Tuning a minibinder against a DUF4871 protein

The target was a DUF4871 domain-containing protein from Fictibacillus phosphorivorans, possibly a single domain of it. Its binding site was a set of strands and neighbouring loops that mixed hydrophobic side chains with charged and polar ones. Nothing here was measured: every structure and outcome was computed.

Target sequence: MKGSISFFILAIAFLMGCTSEEVSKKEVNKETALPLEISNTVNESDIQSIDWNNTATSFNTGTRSDMVGNKLKIGIIAPELKAKKIDKWMWHFWGIKEGKLMIVGYNKKSSTVSPVLYDVDSKKNYWTKDGLGSEVNGADSHIPSNVLLNESGKWAFLVYIDNELFDILVMDLK

Starting binder, 79 residues: NILESLVYKIGFSNKEEIEKEYLKLVKEKGVDIKEAKFFFKIAFSYSDKAMKEFEKEIKSPKYKKAAKILEELLEKILQ

Modelled complex:
């Protein structure tokens, strides 16, 4: 009596779509839409240009901490490169001192586009910062940040400055 | 600035133990405990406000001694 009727009623309600149709419409309309700026900037050719075999390397710019990234273009100082954990990542940039930063994450396995930067006060990821910080650690500019990624594995970080693709970092997150 | 990069490299996993050793060194060197606690708080906080304040105060003469003690401690831990 308990299992058969309860399972059947739950399955019918789910399949008839009242809950899923309503949830889908609400979530798509309210939460899943990419900001217009992101959808206008990130295009399929940028994603198709990802070289998954060109993984970020460790390099040093004369500091006590090695950076991980693309040597003399983008470098990151962080305690570890780990998913599902909020950590501070300091981004370093060469060849650019000013501009609006956008960081777009792309997970190879799930084929998902996601924000990378994380705001601990609002508990939400975000995509952009309106400017770059000063010279530091031998770089022309930098951004201190918190980062949170919800999946491990191989990621590409598509980095845009003033809506123009600056570089792509490919990294493994544990 | 080398201290800032050390803070980002060390992360937050051992924050409580690092603070304990830091404040011990602060007391030994006669540095103001309230100033040192505040400086540690902004260095090891996730908040955007604290990160912005840390970038400002790391260059401040007010926290020069507190910052030097922290820098030396983190260098030893990361050796």
């Amino acid at each position: 009596m308990k299992g058969s009727i309860s399972f059947f009623i739950l399955a019918i309600a789910f399949l008839m779509g009242c809950t899923s149709e309503e949830v889908s419409k609400k979530e798509v309309n309210k939460e899943t839409a990419l900001p217009l700026e992101i959808s206008n900037t990130v295009n399929e050719s940028d994603i198709q240009s990802i070289d998954w075999n060109n993984t970020a390397t460790s390099f040093n710019t004369g500091t006590r901490s090695d950076m991980v990234g693309n040597k003399l273009k983008i470098g990151i100082i962080a305690p570890e490169l780990k998913a599902k954990k909020i950590d501070k990542w300091m981004w370093h940039f060469w060849g650019i001192k000013e501009g609006k930063l956008m960081i777009v994450g792309y997970n190879k396995k799930s084929s998902t586009v996601s924000p990378v930067l994380y705001d601990v006060d609002s508990k939400k990821n975000y995509w952009t910062k309106d400017g770059l910080g000063s010279e530091v650690n031998g770089a022309d500019s930098h951004i201190p940040s918190n980062v949170l990624l919800n999946e491990s594995g191989k990621w590409a970080f598509l980095v845009y400055i003033d809506n123009e693709l600056f570089d792509i970092l490919v990294m493994d997150l544990k | 600035n080398i201290l800032e990069s050390l803070v980002y490299k060390i992360g937050f996993s051992n924050k409580e133990e690092i603070e304990k050793e830091y404040l011990k060194l602060v007391k030994e060197k006669g540095v103001d405990i309230k100033e040192a606690k505040f400086f540690f708080k902004i260095a090891f906080s996730y908040s955007d406000k604290a990160m912005k304040e840390f970038e400002k105060e790391i260059k401040s003469p007010k926290y020069k001694k507190a910052a030097k003690i922290l820098e030396e401690l983190l260098e030893k831990i990361l050796q």

In the starting model, the binder's first helix laid Tyr8 against target Lys88, Trp89, Met90 and Pro144. Tyr46, in a binder loop, rested on target Ile86, Asp87 and Val120, and the fourth helix reached Ser145 and His142. A script chose the replacements, building each mutant on the best design so far, the current lead.

The binder bearing K9Y/A43Y was predicted to stick to the target less well than the starting design. Binder Lys9 had lain against target Ser65 and Ile77, while the backbone of Ala43, in the third helix, hydrogen-bonded to target Lys88. The mutant could not be placed reliably. Aromatic rings may have crowded these spots, but neither was tested alone.

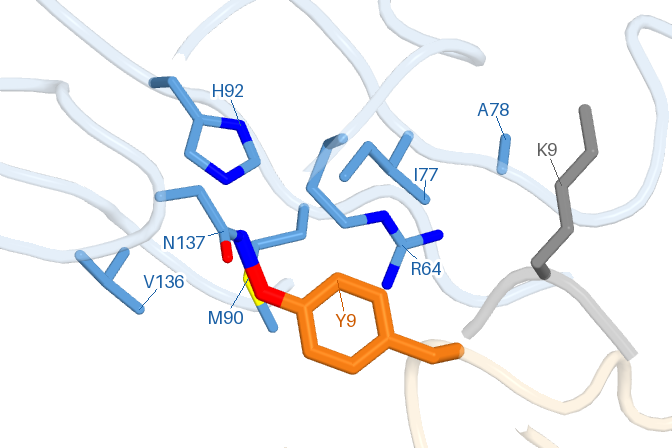
K9Y near target Arg64, Ile77 and Ala78, with the old side chain gray, the new one orange and target residues blue. Only one of the repeated predictions is pictured each time, with dashes for its possible hydrogen bonds; a bond that most other predictions lack is treated as absent in the text.

According to the prediction, the K9I/A43Q/M51R variant bound more weakly than the current lead. Besides altering positions 9 and 43, it changed Met51 in the fourth helix, which had rested on target Lys88 and Ser145. No dependable binding arrangement emerged. Arginine beside a lysine could have been repelled, though the other replacements may have mattered as much.

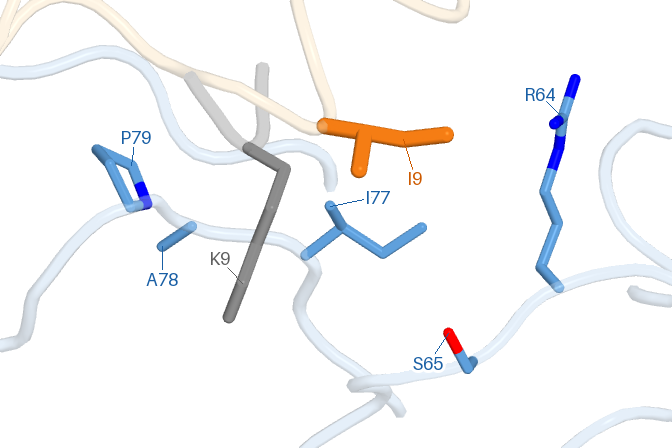
K9I near target Ser65, Ile77 and Pro79.

Next the binder was modified through F12S/Y46L/D48E, and its predicted affinity fell. In the binder's loops, Phe12 had leaned on target Lys88, and Tyr46 had hydrogen-bonded to the backbone of target Ile86, which a leucine side chain cannot do. Glutamate at 48 kept a negative charge where the starting design already had one close to target Asp119. The mutant's position was too uncertain to reveal new contacts.

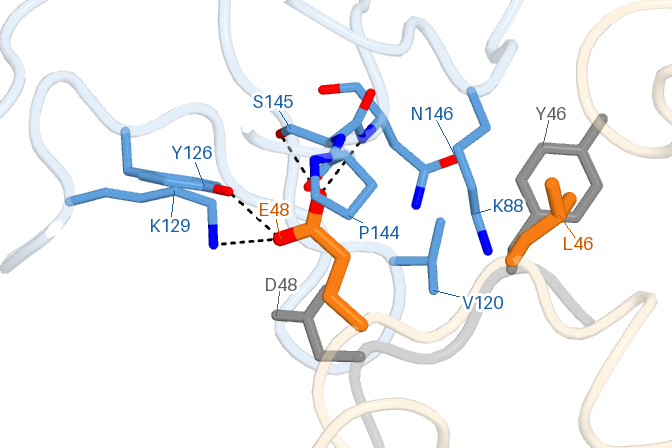
Y46L and D48E near target Lys88, Val120 and Asn146.

Under F39L, modelled binding was worse. Phe39, in the binder's third helix, had made no lasting contact with the target, yet the leucine version could not be placed with confidence. The contacts offered no explanation, although the ring may have supported the binder's own fold.

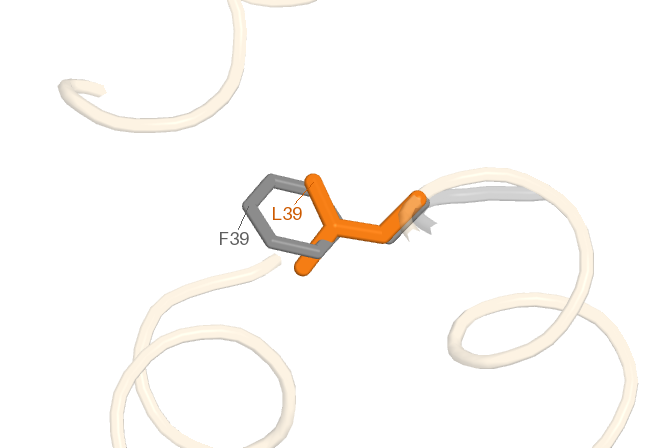
F39L overlaid on the earlier design's pose, with no target residue close enough to draw.

Our model suggested that I10V/F12S greatly enhanced recognition of the target, and this mutant became the current lead. Binder Val10 only grazed target Pro79, as isoleucine had. Ser12 gave up the ring's contact with target Lys88 and brushed Lys85 and Asp87 instead. Elsewhere, binder Ser5 gained a hydrogen bond to Asn137, while Tyr8 left Pro144 and Tyr46 lost its bond to the Ile86 backbone.

A small polar residue may have suited this charged patch, or the smaller side chains may have let the first helix settle differently. Neither replacement could take sole credit, and F12S had already appeared in a weaker mutant with different partners.

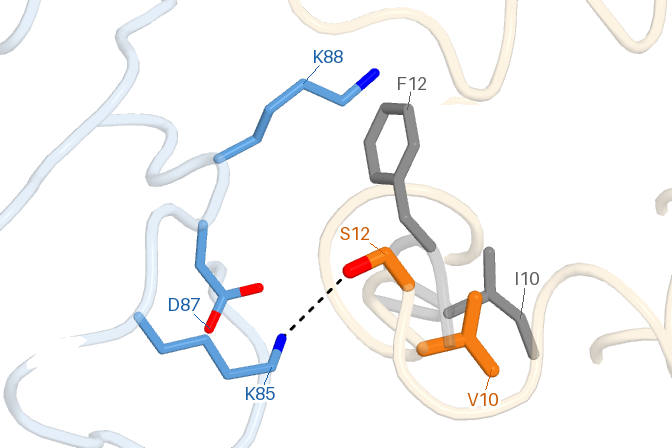
F12S and I10V, with target Lys85, Asp87 and Lys88.

The binder bearing A43K/F44M was expected to hold the target far less well than the current lead. The backbone bond from binder position 43 to target Lys88 vanished, as did the light touch from position 44. Binder Met51 also came away from Lys88, Pro144 and Ser145. Tyr8, Lys9 and Ser12 gained contacts, apparently without compensating. Placing one lysine beside another may have pushed this part of the binder away.

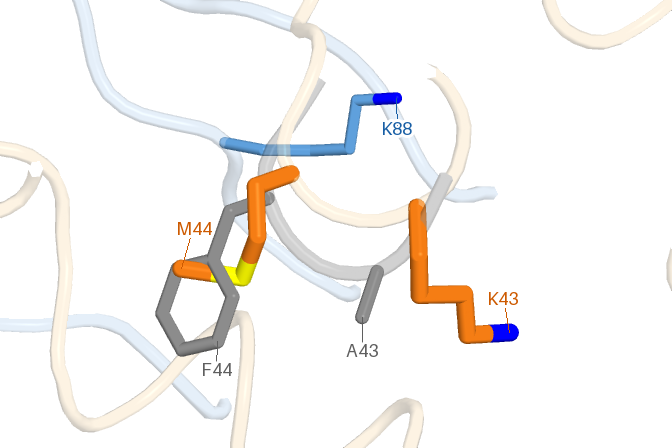
A43K and F44M beside target Lys88.

The prediction had the S13D/Y46R/S47Y variant binding much more weakly. Binder Ser13 had skimmed target Lys85, and Ser47 had skimmed Val120 and Asp121. Tyr46 had been far more involved, lying against Ile86, Asp87, Lys88, Val120 and Asn146. With no trustworthy model of the complex, the damage could not be assigned, though a bulky ring at 47 might have distorted the loop.

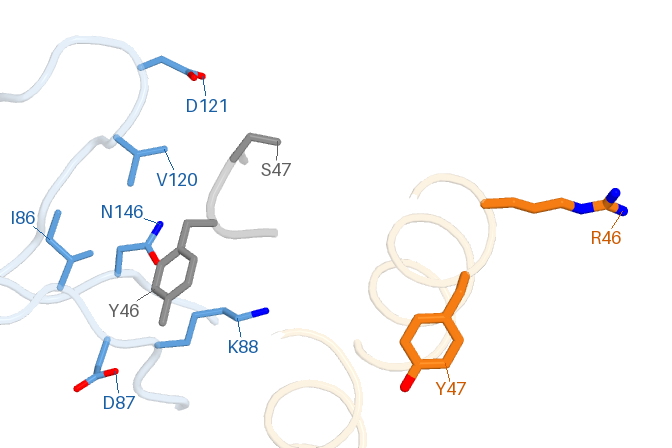
Y46R and S47Y overlaid on the earlier design's pose, near target Ile86, Val120 and Asp121.

With K37E, the binder's computed affinity dropped. Neither lysine nor glutamate at this third-helix position touched the target consistently, and the only difference at the interface was that binder Ser5 now lay against Ile77. That did not explain the loss, which may have come from reversing a charge on the binder itself.

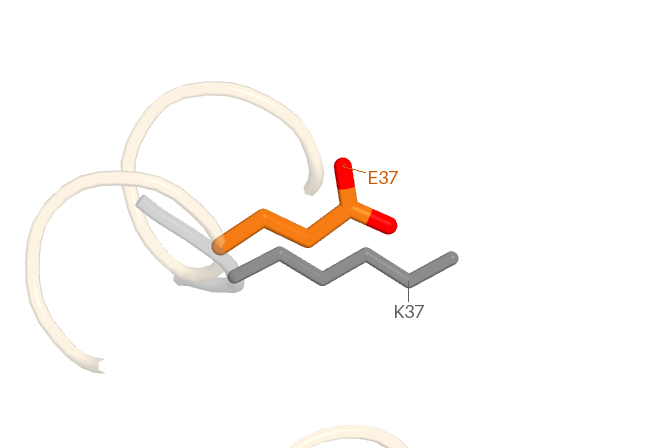
K37E, with no target residue close enough to draw.

Under E4L/K59E/K68E, predicted binding was better, and the trio was carried forward. Leu4, in the binder's first helix, sat on target Met90 as glutamate had, plausibly offering a better hydrophobic partner for the methionine. Positions 59 and 68 had no stable target contact before or after, while binder Glu55 now also nestled against His142. The leucine was the easiest explanation, but the charge reversals could have contributed.

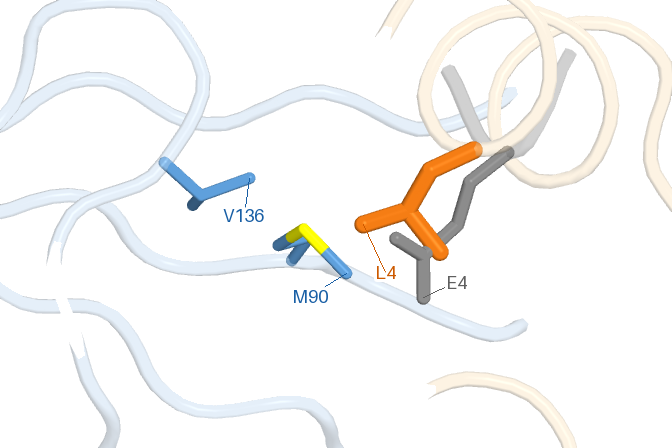
E4L beside target Met90 and Val136.

Our model suggested that I2V/S5G/Y46L severely hindered recognition. Binder position 2 stayed in faint contact with target Arg64. Glycine, which tends to loosen helices, lost the hydrogen bond from Ser5 to target Asn137. Leu46 kept Val120 and the backbone bond to Asn146 but no longer covered the stretch from Ile86 to Lys88.

Binder Asn1 also let go of Asn137, and Tyr8 slid off Ile77 and Trp89 toward Pro144. Despite new bonds from Ser12 to target Asp87, both the helix and the loop seemed to have loosened their hold.

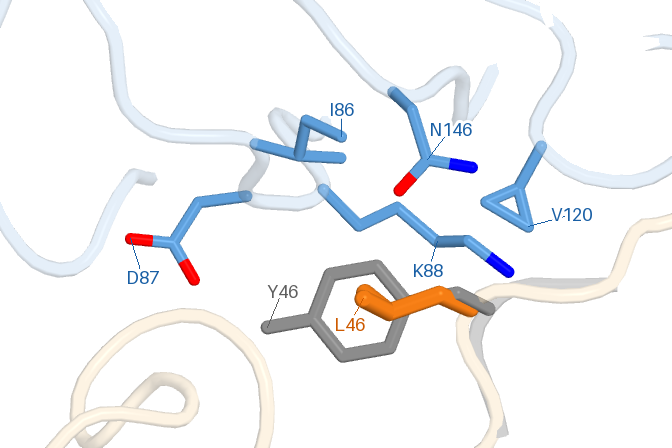
Y46L among target Ile86, Asp87, Lys88, Val120 and Asn146.

The binder bearing Y46K was predicted to stick to the target better, and it took over as the current lead. Lys46 dropped tyrosine's contact with target Asp87 but still lay along Ile86, Lys88, Val120 and Asn146, and it kept the backbone bond to Asn146. It also restored a hydrogen bond to the Ile86 backbone. Meanwhile, binder Tyr8 displaced Met51 on target Pro144.

Here the gain belonged to a single replacement. Lysine's long carbon chain probably supplied the packing while its amino tip reached the backbone, a combination leucine could not offer. Positive charge may also have suited the nearby aspartates, although arginine had shown no benefit when combined with S13D/S47Y.

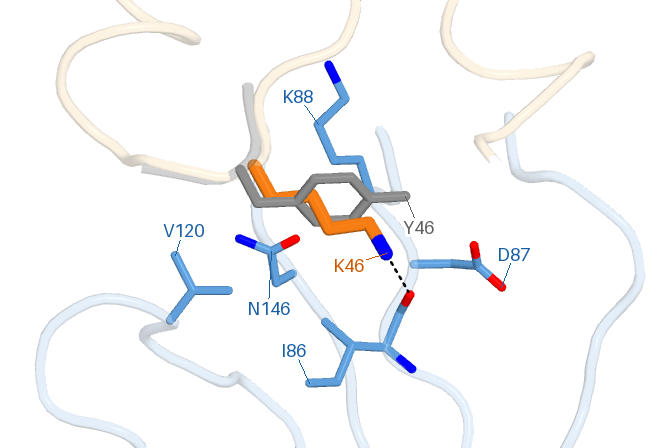
Y46K among target Ile86, Asp87, Lys88, Val120 and Asn146.

According to the prediction, the K9R/S47N variant bound far worse than the current lead. Binder Lys9 had only brushed target Asp66, Ile77, Ala78 and Pro79, and Ser47 had been just as peripheral. Although the replacements preserved charge and polarity, the mutant found no convincing position. Such light contacts hardly explained the loss, unless these spots left little room for larger groups.

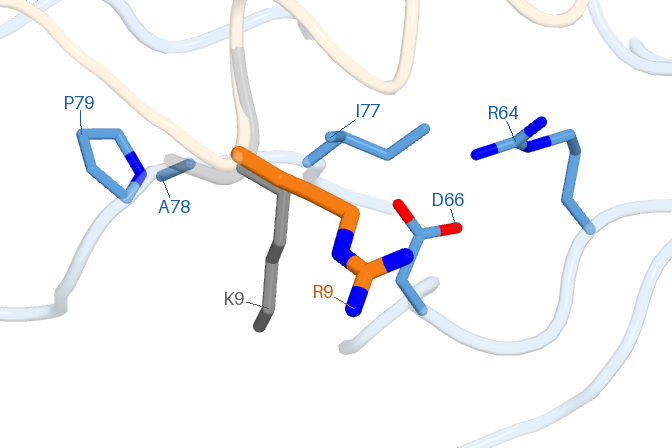
K9R near target Asp66, Ile77 and Pro79.

When the binder was modified through S5P/K9N/F44S, its modelled affinity fell sharply. Binder Ser5 had been hydrogen-bonding to target Ser65 and Asn137, whereas Lys9 and Phe44 had touched the target only lightly. No reliable complex was obtained. Proline lacks the hydroxyl and could have kinked the first helix, and losing the Phe44 ring may have weakened the binder's fold.

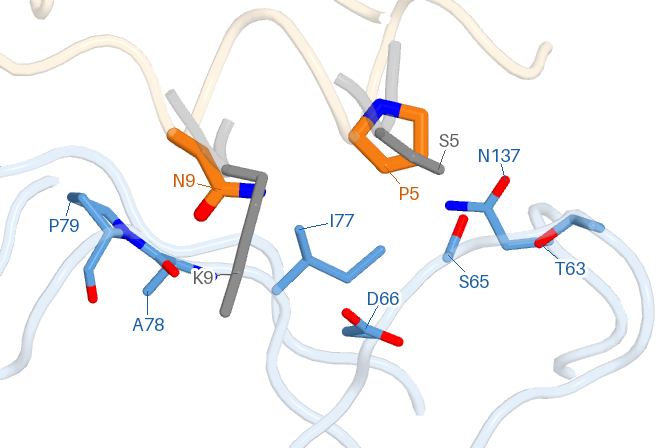
S5P and K9N overlaid on the earlier design's pose, near target Ser65, Ile77 and Asn137.

Under L4Y/K9M/K46R, computed binding was much worse, even though several contacts were added. Binder Tyr4 kept target Met90, reached Val136 and hydrogen-bonded to His142. Met9 settled on Asp66, and Met51 regained Pro144. Arg46 reproduced lysine's hydrogen bonds but lost its packing against target Lys88, and binder Asn1 lost its bond to Asn137. Swapping a positive side chain for a hydrophobic one beside an aspartate may have been costly, but the contacts did not account well for so large a drop.

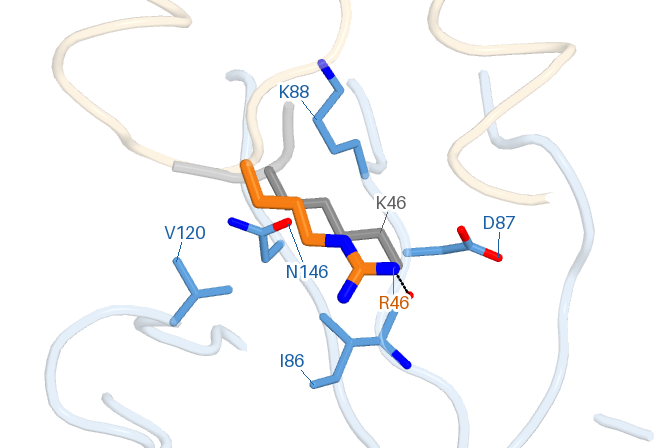
K46R near target Ile86, Lys88, Val120 and Asn146.

Our model suggested that S5M/F44W/E55M strongly impaired recognition. The methionines replaced binder side chains that had made hydrogen bonds, Ser5 to target Ser65 and Asn137, and Glu55 to target His142. Tryptophan added bulk at position 44, beside target Lys88. The mutant's placement was uncertain, so lost bonds and crowding both remained possible causes.

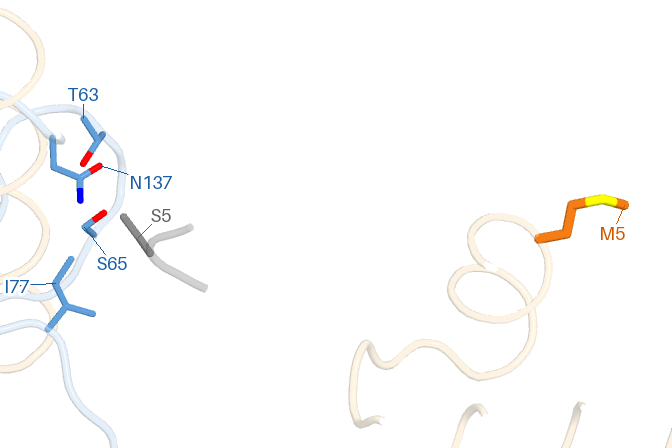
S5M overlaid on the earlier design's pose, near target Ser65, Ile77 and Asn137.

The binder bearing Y8A was predicted to grip the target far more weakly than the current lead. Binder Tyr8 had spread across target Ile77, Lys88, Trp89, Met90 and Pro144, and trimming it to a methyl group left no credible binding arrangement. Since nothing else had changed, this was good evidence that the ring anchored the first helix on a largely hydrophobic patch.

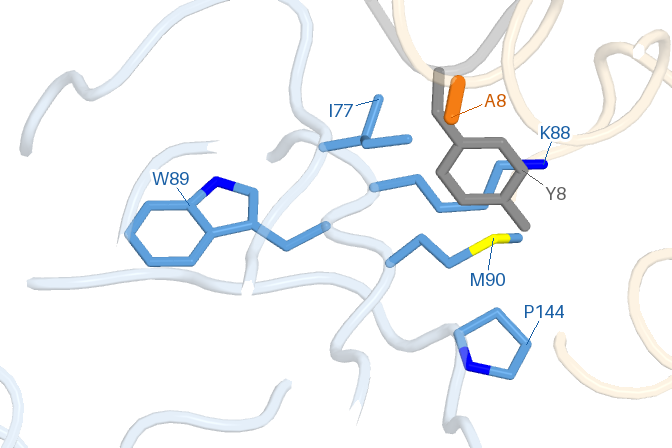
Y8A beside target Ile77, Lys88, Trp89, Met90 and Pro144.

The best design overall was therefore the one completed by Y46K. It carried E4L/I10V/F12S/Y46K/K59E/K68E, had a confidently modelled interface, and was predicted to bind far better than the starting design.

Final binder: NILLSLVYKVGSSNKEEIEKEYLKLVKEKGVDIKEAKFFFKIAFSKSDKAMKEFEKEIESPKYKKAAEILEELLEKILQ

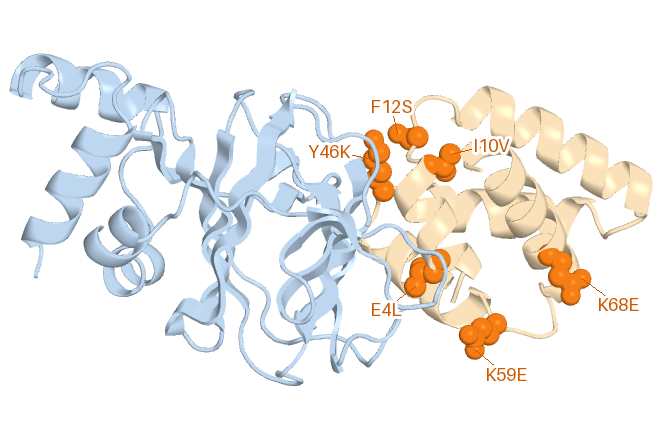
The whole final complex, with the target pale blue, the binder pale orange and the side chains that differ from the start as orange spheres.

For this target, the predictions most clearly favored Tyr8 on the hydrophobic patch around target Trp89 and Met90, and Lys46 stretching along target Val120 and Asn146 with a hydrogen bond to the Ile86 backbone. With less certainty, because these positions changed only in groups, they favored leucine at 4 against target Met90, small residues at 10 and 12, and Ser5 bonding to target Ser65 and Asn137. The best design also kept Ala43 and Ser45 with their backbones bonded to target Lys88, Met51 resting on that lysine, Glu55 on target His142, and Glu75 in a salt bridge with target Arg64.

The predictions argued against stripping the ring from position 8, and against F39L and K37E even though both lay off the interface. Every mutant that altered Ser5, Lys9, Ala43, Phe44 or Ser47, or put leucine or arginine at 46, was also predicted to bind worse, though always alongside other replacements, so those choices were best treated with caution.